The target is an alpha/beta fold hydrolase from Pseudomonas aeruginosa.

Target sequence: MNMAQTHTPVPNLQQRFPERLVQLADGAQLAIRECGQGPVVVLLHGIGSGSASWLHCAQRLAAGNRVIAWDAPGYGLSTPLPPARPKACDYAACLELLLDALGVESCLLVGHSLGALMATAYAAGIGAARVRRLVLLRP

Starting minibinder: MSSSDAWELKIKRVYDPEGEIRFKVTFLNLGKTAIIRFLEDGRVEIVESELDEEDEKAFLEVKNKYYEENQ

A model of the two together, with the target as the first chain:
Amino acid sequence: MNMAQTHTPVPNLQQRFPERLVQLADGAQLAIRECGQGPVVVLLHGIGSGSASWLHCAQRLAAGNRVIAWDAPGYGLSTPLPPARPKACDYAACLELLLDALGVESCLLVGHSLGALMATAYAAGIGAARVRRLVLLRP
Amino acid sequence: MSSSDAWELKIKRVYDPEGEIRFKVTFLNLGKTAIIRFLEDGRVEIVESELDEEDEKAFLEVKNKYYEENQ
């Protein structure tokens, strides 16, 4: 018998931090998890991780914020980027399309590990007008 | 600042005297600034900084690890 499930799943993850697919203007799809209402906080996970890693952070923030955590391109259900090794600017361009699709005009942007690199590239470049504040989690 | 595990930043495009693009990073929770640039390969270099050596190392590690460990 194959042990089809060898890890304990996060209880009630979909209920607590619902996932949905967002269609982007370039034809790609990204999975996001979203909860709460109010000023927008965008959460970018690191390598080997995903939007679900933000569950506890998102639950705390949701009391006063609309929290959006992406599955970066190539993670979870999100369409991979075309390059075999995407640069930070490639992820930043994808994030721009996501925020366009979601109608997000202003946000606090939070990044961890690889997500911190993506967040910095976005805030320094094409996302400068959208990122009100940048928060980078230290290793 | 509510946690020592995070940097709260603003980032602004600036120019050096030669007209080259740089980015001024204001670490709001530390009351410190740094000037950075992006290298052509995507890594980040600190041009000048008020950060101590430990914070500089941590900041560069977060930015450059992706490019260094995957090649």
């Amino acid at each position: 018998m194959n042990m089809a499930q060898t890890h304990t799943p996060v209880p009630n993850l979909q209920q607590r931090f619902p996932e949905r697919l967002v269609q982007l203007a370039d034809g790609a799809q990204l999975a996001i998890r979203e909860c709460g209402q109010g000023p927008v906080v965008v959460l970018l996970h690191g390598i080997g991780s995903g939007s679900a890693s933000w569950l506890h952070c998102a639950q705390r923030l949701a009391a006063g914020n609309r929290v959006i955590a992406w599955d970066a391109p190539g993670y979870g259900l999100s369409t991979p980027l075309p390059p075999a090794r995407p640069k930070a600017c490639d992820y930043a361009a994808c994030l721009e399309l996501l925020l366009d699709a979601l109608g997000v005009e202003s946000c606090l942007l939070v990044g961890h590990s690889l997500g911190a690199l993506m967040a910095t590239a976005y805030a320094a470049g094409i996302g400068a007008a959208r990122v009100r504040r940048l928060v980078l989690l230290r290793p | 600042m509510s946690s020592s595990d995070a940097w709260e930043l603003k980032i602004k495009r600036v120019y050096d005297p030669e007209g080259e693009i740089r980015f001024k990073v204001t670490f709001l929770n530390l009351g410190k600034t740094a000037i950075i640039r992006f290298l052509e390969d995507g890594r980040v270099e600190i041009v000048e900084s008020e950060l101590d050596e430990e914070d500089e190392k941590a900041f560069l590690e977060v930015k450059n690890k992706y490019y260094e460990e995957n090649q």

Nothing here is measured: every structure and every effect on binding is a model's prediction.

Problem: Binder residues Trp7, Leu9 and Ile11, on the first strand, pack against target Leu136, Leu134 and Ala124 respectively; Asn70 grazes target Ile47. Is p.Trp7Phe+p.Leu9Ile+p.Ile11Val+p.Asn70Glu likely to gain or lose predicted affinity?

Solution: It is predicted to lose a great deal, and the starting sequence remains the working design. No reliable complex emerges. Reshaping three neighbouring hydrophobic side chains may spoil the strand's fit.

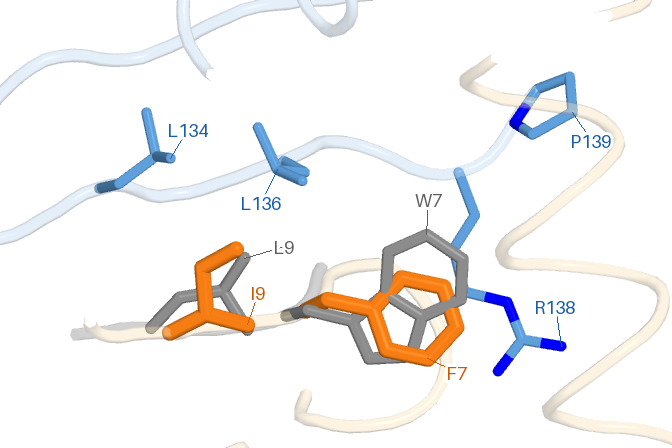
Edits p.Trp7Phe and p.Leu9Ile beside target Leu134 and Leu136, with old side chains gray, new ones orange and target residues blue. Only one of the repeated predictions is pictured each time, with dashes for its possible hydrogen bonds; only those that persist from model to model count as bonds in the text.

Problem: Lys63, on the binder's helix, lies against target Leu117 and hydrogen-bonds to Thr120. Is p.Lys63Val expected to raise, lower or preserve binding?

Solution: It raises predicted binding and is carried forward. Valine loses the hydrogen bond and only brushes target Leu117, Thr120 and Leu136, so the benefit may come from removing a charge from a largely nonpolar patch.

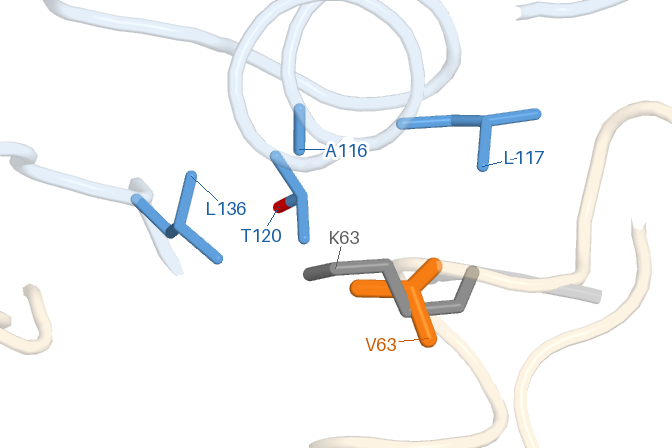
Edit p.Lys63Val with target Leu117, Thr120 and Leu136.

Problem: Binder Met1 touches target Leu137, Lys10 adjoins the like-charged target Arg133, Ile11 contacts target Ala124 and Leu134, and Phe59 skims target Leu136. Is the binder improved by p.Met1Phe+p.Lys10Arg+p.Ile11Ser+p.Phe59Met?

Solution: It appears not; predicted binding worsens sharply, and the mutant is dropped. The model cannot place it confidently. Small, polar serine may forfeit Ile11's hydrophobic packing, though no edit is isolated.

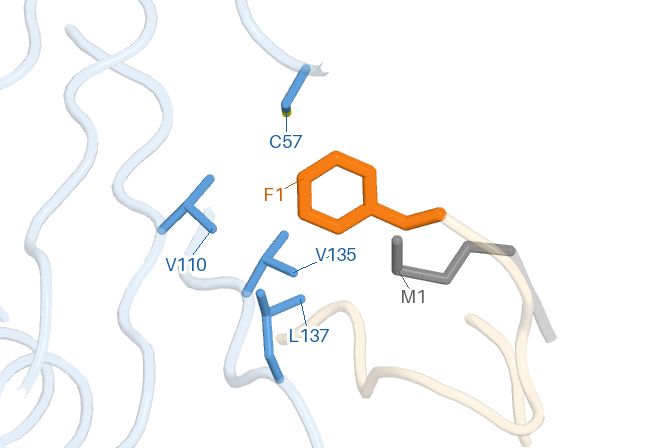
Edit p.Met1Phe with target Val135 and Leu137.

Problem: Binder Asp5 pairs its backbone with target Arg138, while Ala6, Leu9 and Tyr67 rest on target Leu137, Leu134 and Leu117 respectively. Does p.Asp5Ser+p.Ala6Val+p.Leu9Phe+p.Tyr67Met impair modelled binding?

Solution: Yes, severely in the prediction, so it is discarded. No dependable pose is found. Larger side chains at 6 and 9 could hinder strand pairing.

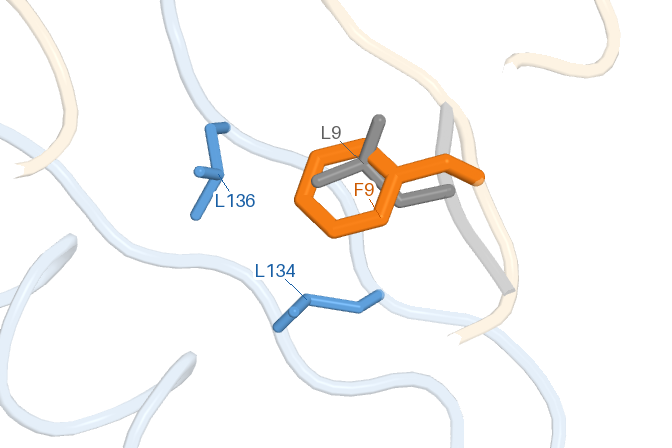
Edit p.Leu9Phe with target Leu134 and Leu136.

Problem: Binder Asp5 bonds to target Arg138's backbone; Tyr66 hydrogen-bonds to target Pro86 and packs on Leu114 and Leu117. Is it true, as a colleague thinks, that p.Asp5Phe+p.Tyr66Val is predicted to bind more poorly than the working design?

Solution: Yes, the prediction agrees, and neither edit is kept. Phe5 retains the backbone bond, but Val66 reaches only target Leu114, and binder Asp55 loses its salt bridge to target Arg138. These losses may explain the decline.

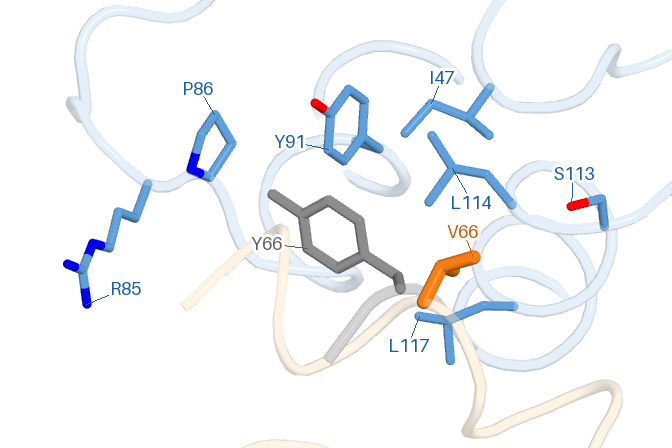
Edit p.Tyr66Val with target Pro86, Leu114 and Leu117.

Problem: Binder Ser4 grazes target Arg138, on which Trp7 packs; Val62 meets target Pro139, and Lys65 brushes target Ser113. Would p.Ser4Lys+p.Trp7Phe+p.Val62Thr+p.Lys65Arg be predicted to bind less well than the working design?

Solution: No; better binding is predicted, and all four edits are adopted. Phe7 preserves tryptophan's contacts, Thr62 shifts to target Leu136, and Arg65 settles against target Ser113, although binder Tyr66 lets go of target Pro86. The helix may sit better, but credit cannot be divided.

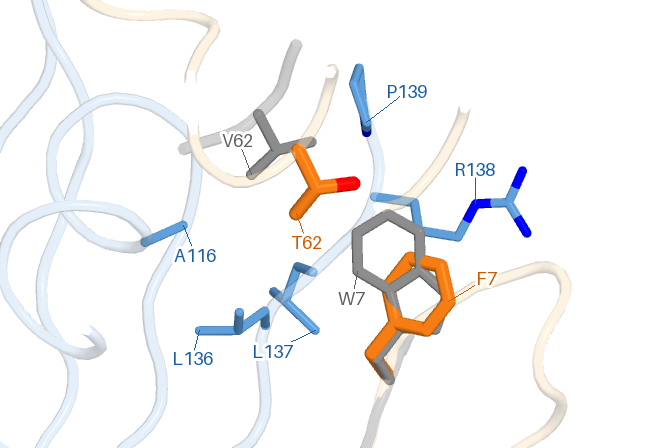
Edits p.Val62Thr and p.Trp7Phe with target Leu136, Arg138 and Pro139.

Problem: Binder Thr62 touches target Leu136, and Arg65 touches target Ser113. Is p.Thr62Trp+p.Arg65Phe expected to gain or lose affinity?

Solution: Likely neither; predicted affinity holds, and the working design stands. Trp62 spans target Leu136 through Pro139, and Phe65 adds Pro139. Contacts lost near the binder's N-terminus may offset this extra packing.

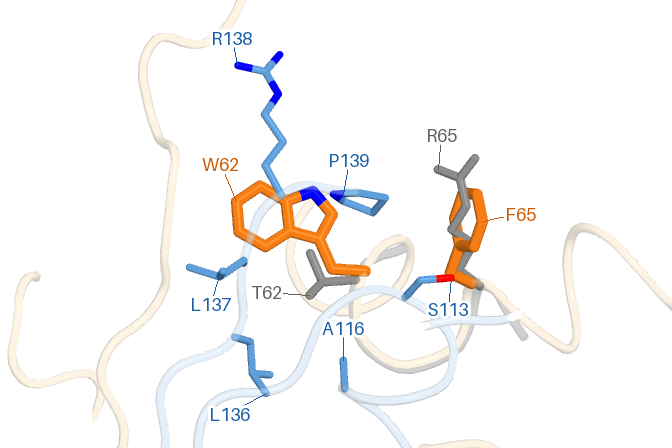
Edits p.Thr62Trp and p.Arg65Phe with target Ser113, Leu136 and Pro139.

Problem: Binder Ala6, Phe7 and Arg65 pack on target Leu137, Arg138 and Ser113 respectively; Lys10 skims target Arg132. Does p.Ala6Leu+p.Phe7Met+p.Lys10Glu+p.Arg65Leu raise, lower or preserve computed binding?

Solution: It greatly lowers predicted binding and is set aside. Glu10 forms a salt bridge with target Arg133, and Leu6 adds target Val135, but Met7 no longer covers target Arg138. Losing that flat ring or enlarging residue 6 may outweigh the gains.

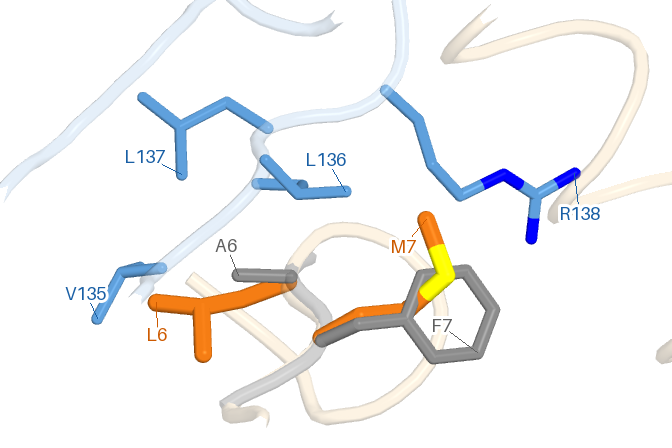
Edits p.Phe7Met and p.Ala6Leu with target Val135 through Arg138.

Problem: Binder Phe7 lies on target Arg138, and Glu69 on target Ile47. Is the binder improved by p.Phe7Trp+p.Glu69Pro?

Solution: It appears not; predicted binding is about unchanged, and the edits are not kept. Trp7 packs on target Leu136 and Arg138, while Pro69 makes no lasting contact. Either ring seems acceptable at 7, and the helix end looks tolerant.

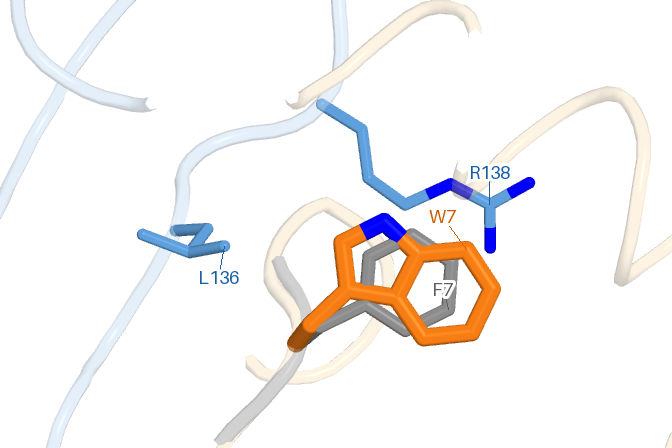
Edit p.Phe7Trp with target Leu136 and Arg138.

Problem: Binder Ile11 and third-strand Phe38 share the target helix around Ala124; Asp5 bonds to target Arg138, and Thr62 touches target Leu136. Is p.Asp5Tyr+p.Ile11Trp+p.Phe38Met+p.Thr62Phe expected to impair binding?

Solution: Yes, heavily by prediction, and it is rejected. No trustworthy complex forms. Since position 62 has already accommodated tryptophan, crowding at 11 or losing the ring at 38 seems likelier to be responsible.

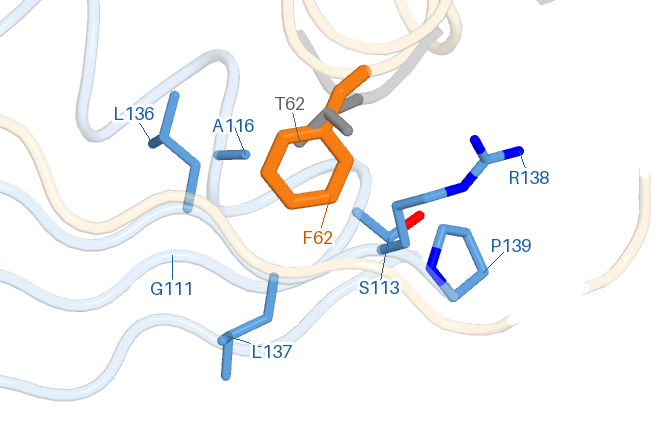
Edit p.Thr62Phe with target Leu136 through Pro139.

Problem: Binder Lys10 grazes target Arg132, Ile21 has no steady contact, Val63 brushes target Thr120, and Arg65 meets target Ser113. Is a colleague right that p.Lys10Glu+p.Ile21Glu+p.Val63Leu+p.Arg65Lys is expected to bind more poorly than the working design?

Solution: No, predicted binding is comparable, and the working design stays. Leu63 packs on target Ala116, Thr120 and Leu136, while Lys65 disengages, perhaps cancelling the benefit. Neither glutamate makes a firm contact.

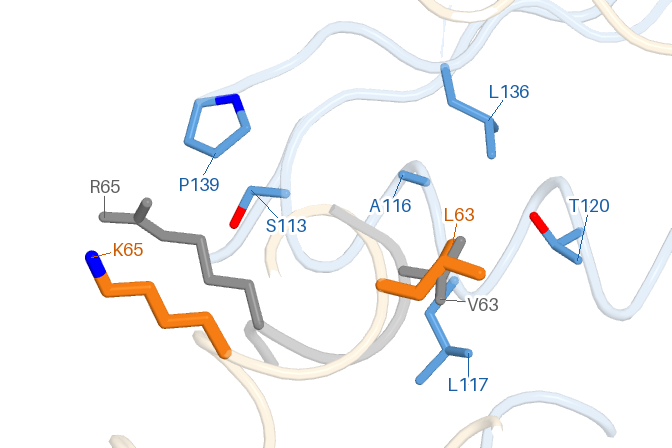
Edits p.Val63Leu and p.Arg65Lys with target Ser113, Ala116, Thr120 and Leu136.

Problem: Binder Asp5, in the N-terminal loop, hydrogen-bonds to target Arg138. Would one anticipate p.Asp5Phe alone to weaken predicted binding?

Solution: No, comparable binding is expected, and Asp5 stays. The bond survives, presumably because it joins two backbones. This points to p.Tyr66Val in the earlier decline, although the background has since changed.

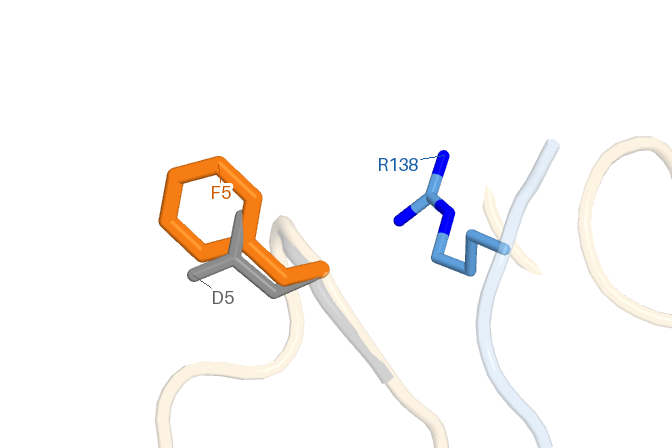
Edit p.Asp5Phe with target Arg138.

Problem: Binder Phe38 covers target Thr120, Ala121 and Ala124; Phe7, Leu28 and Tyr67 contact target Arg138, Arg133 and Leu117 respectively. Is p.Phe7Ile+p.Leu28Ile+p.Phe38Lys+p.Tyr67Gln likely to gain or lose modelled affinity?

Solution: A large loss is predicted, so it is abandoned. Ile7 keeps only its backbone bond. Lys38 hydrogen-bonds to target Ala121's backbone but packs only on Ala124. Reduced packing and a charge on this nonpolar surface probably both contribute.

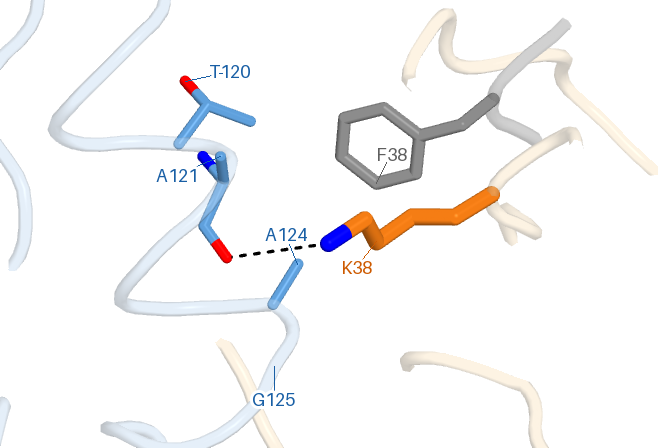
Edit p.Phe38Lys with target Thr120, Ala121 and Ala124.

Problem: Binder Phe7 pairs with target Leu136 and covers Arg138; fourth-strand Val44 skims target Leu117. Is p.Phe7Asn+p.Val44Tyr expected to raise, lower or preserve binding?

Solution: It lowers predicted binding drastically and is dropped. The pose becomes uncertain. Asparagine cannot supply a ring's broad surface, and tyrosine may be too bulky at 44.

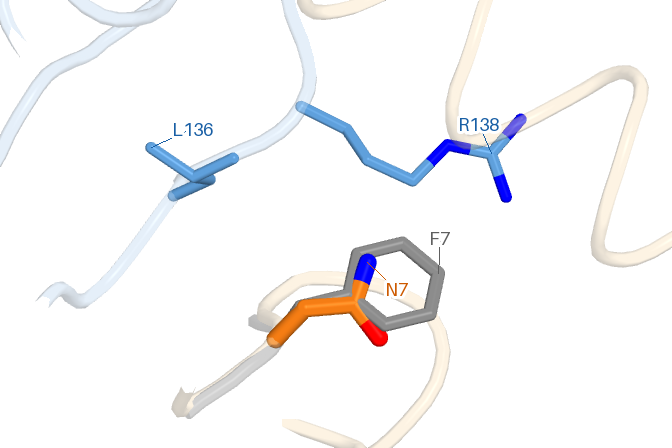
Edit p.Phe7Asn with target Leu136 and Arg138.

Problem: Binder Ala6 rests on target Leu137, and Asn70 grazes target Ile47. Is the binder improved by p.Ala6Val+p.Asn70Phe?

Solution: It appears not; predicted binding is far weaker, and neither edit stays. Val6 keeps its contact and Phe70 packs on target Ile47, while binder Met1 and Ser3 lose theirs. Contacts hardly explain so large a fall, though every mutant enlarging Ala6 has fared badly.

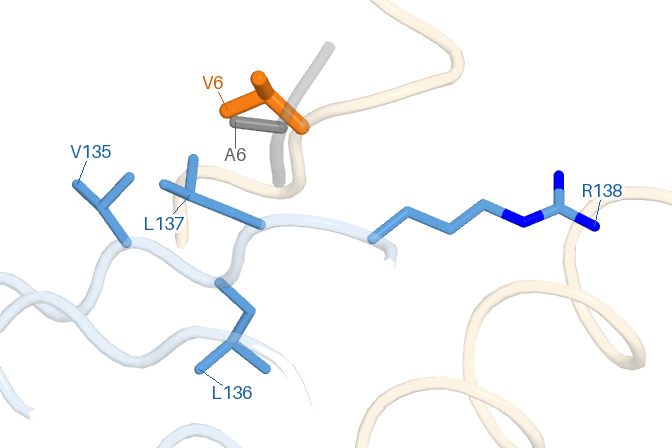
Edit p.Ala6Val with target Val135 and Leu137.

Problem: Binder Tyr66 packs on target Ile47, Leu114 and Leu117, and Tyr67 on Leu117. Does p.Tyr66Val+p.Tyr67Phe impair computed binding?

Solution: No, it improves predicted binding and becomes the working design. Both residues keep their contacts, and binder Val63 now packs on target Leu117, Thr120 and Leu136. Smaller, nonpolar side chains may let the helix settle closer. Unlike in the earlier p.Tyr66Val mutant, Tyr66 has no hydrogen bond to give up, which may explain the contrast.

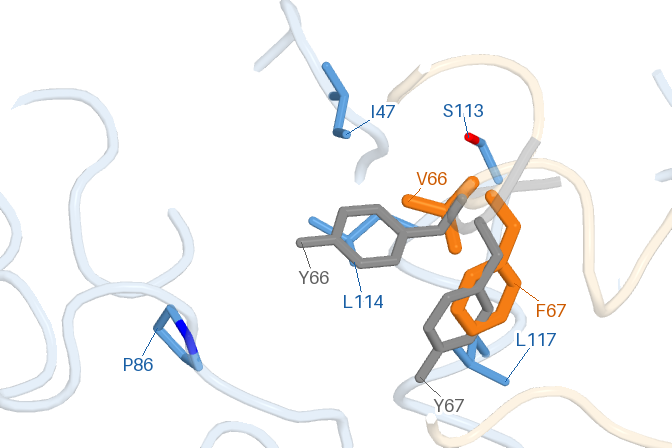
Edits p.Tyr66Val and p.Tyr67Phe with target Ile47, Leu114 and Leu117.

The best design carries p.Ser4Lys+p.Trp7Phe+p.Val62Thr+p.Lys63Val+p.Lys65Arg+p.Tyr66Val+p.Tyr67Phe and is predicted to bind far better than the start.

Final sequence: MSSKDAFELKIKRVYDPEGEIRFKVTFLNLGKTAIIRFLEDGRVEIVESELDEEDEKAFLETVNRVFEENQ

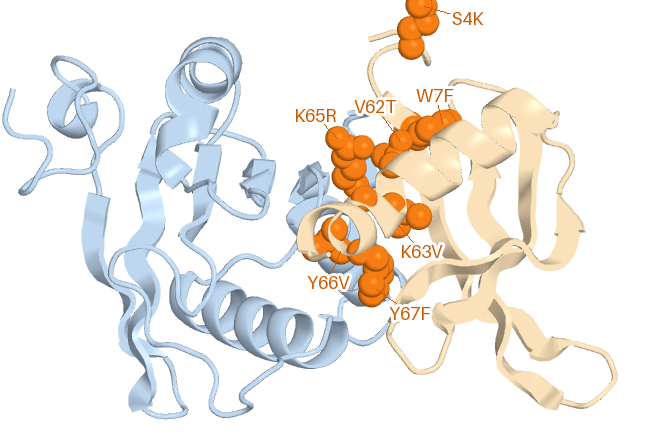
The final complex, with the target pale blue, the binder pale orange and side chains differing from the start as orange spheres.

The predictions favor a binder whose residues 5, 7 and 9 pair through their backbones with target Arg138, Leu136 and Leu134. Position 5 tolerates a very different side chain, whereas 7 appears to need an aromatic ring. Binder Ala6, Leu9, Ile11 and Phe38 are best retained, the last two covering the target helix near Ala124; every mutant changing them does much worse, though always alongside other edits.

On the binder's helix, the predictions favor an aliphatic residue at 63, with valine at 66 and phenylalanine at 67 together, facing the hydrophobic patch around target Leu117. Positions 62 and 65 are more permissive. Avoid charges at 38 and 63 and extra bulk at 6, and do not expect an added salt bridge to make up for lost packing.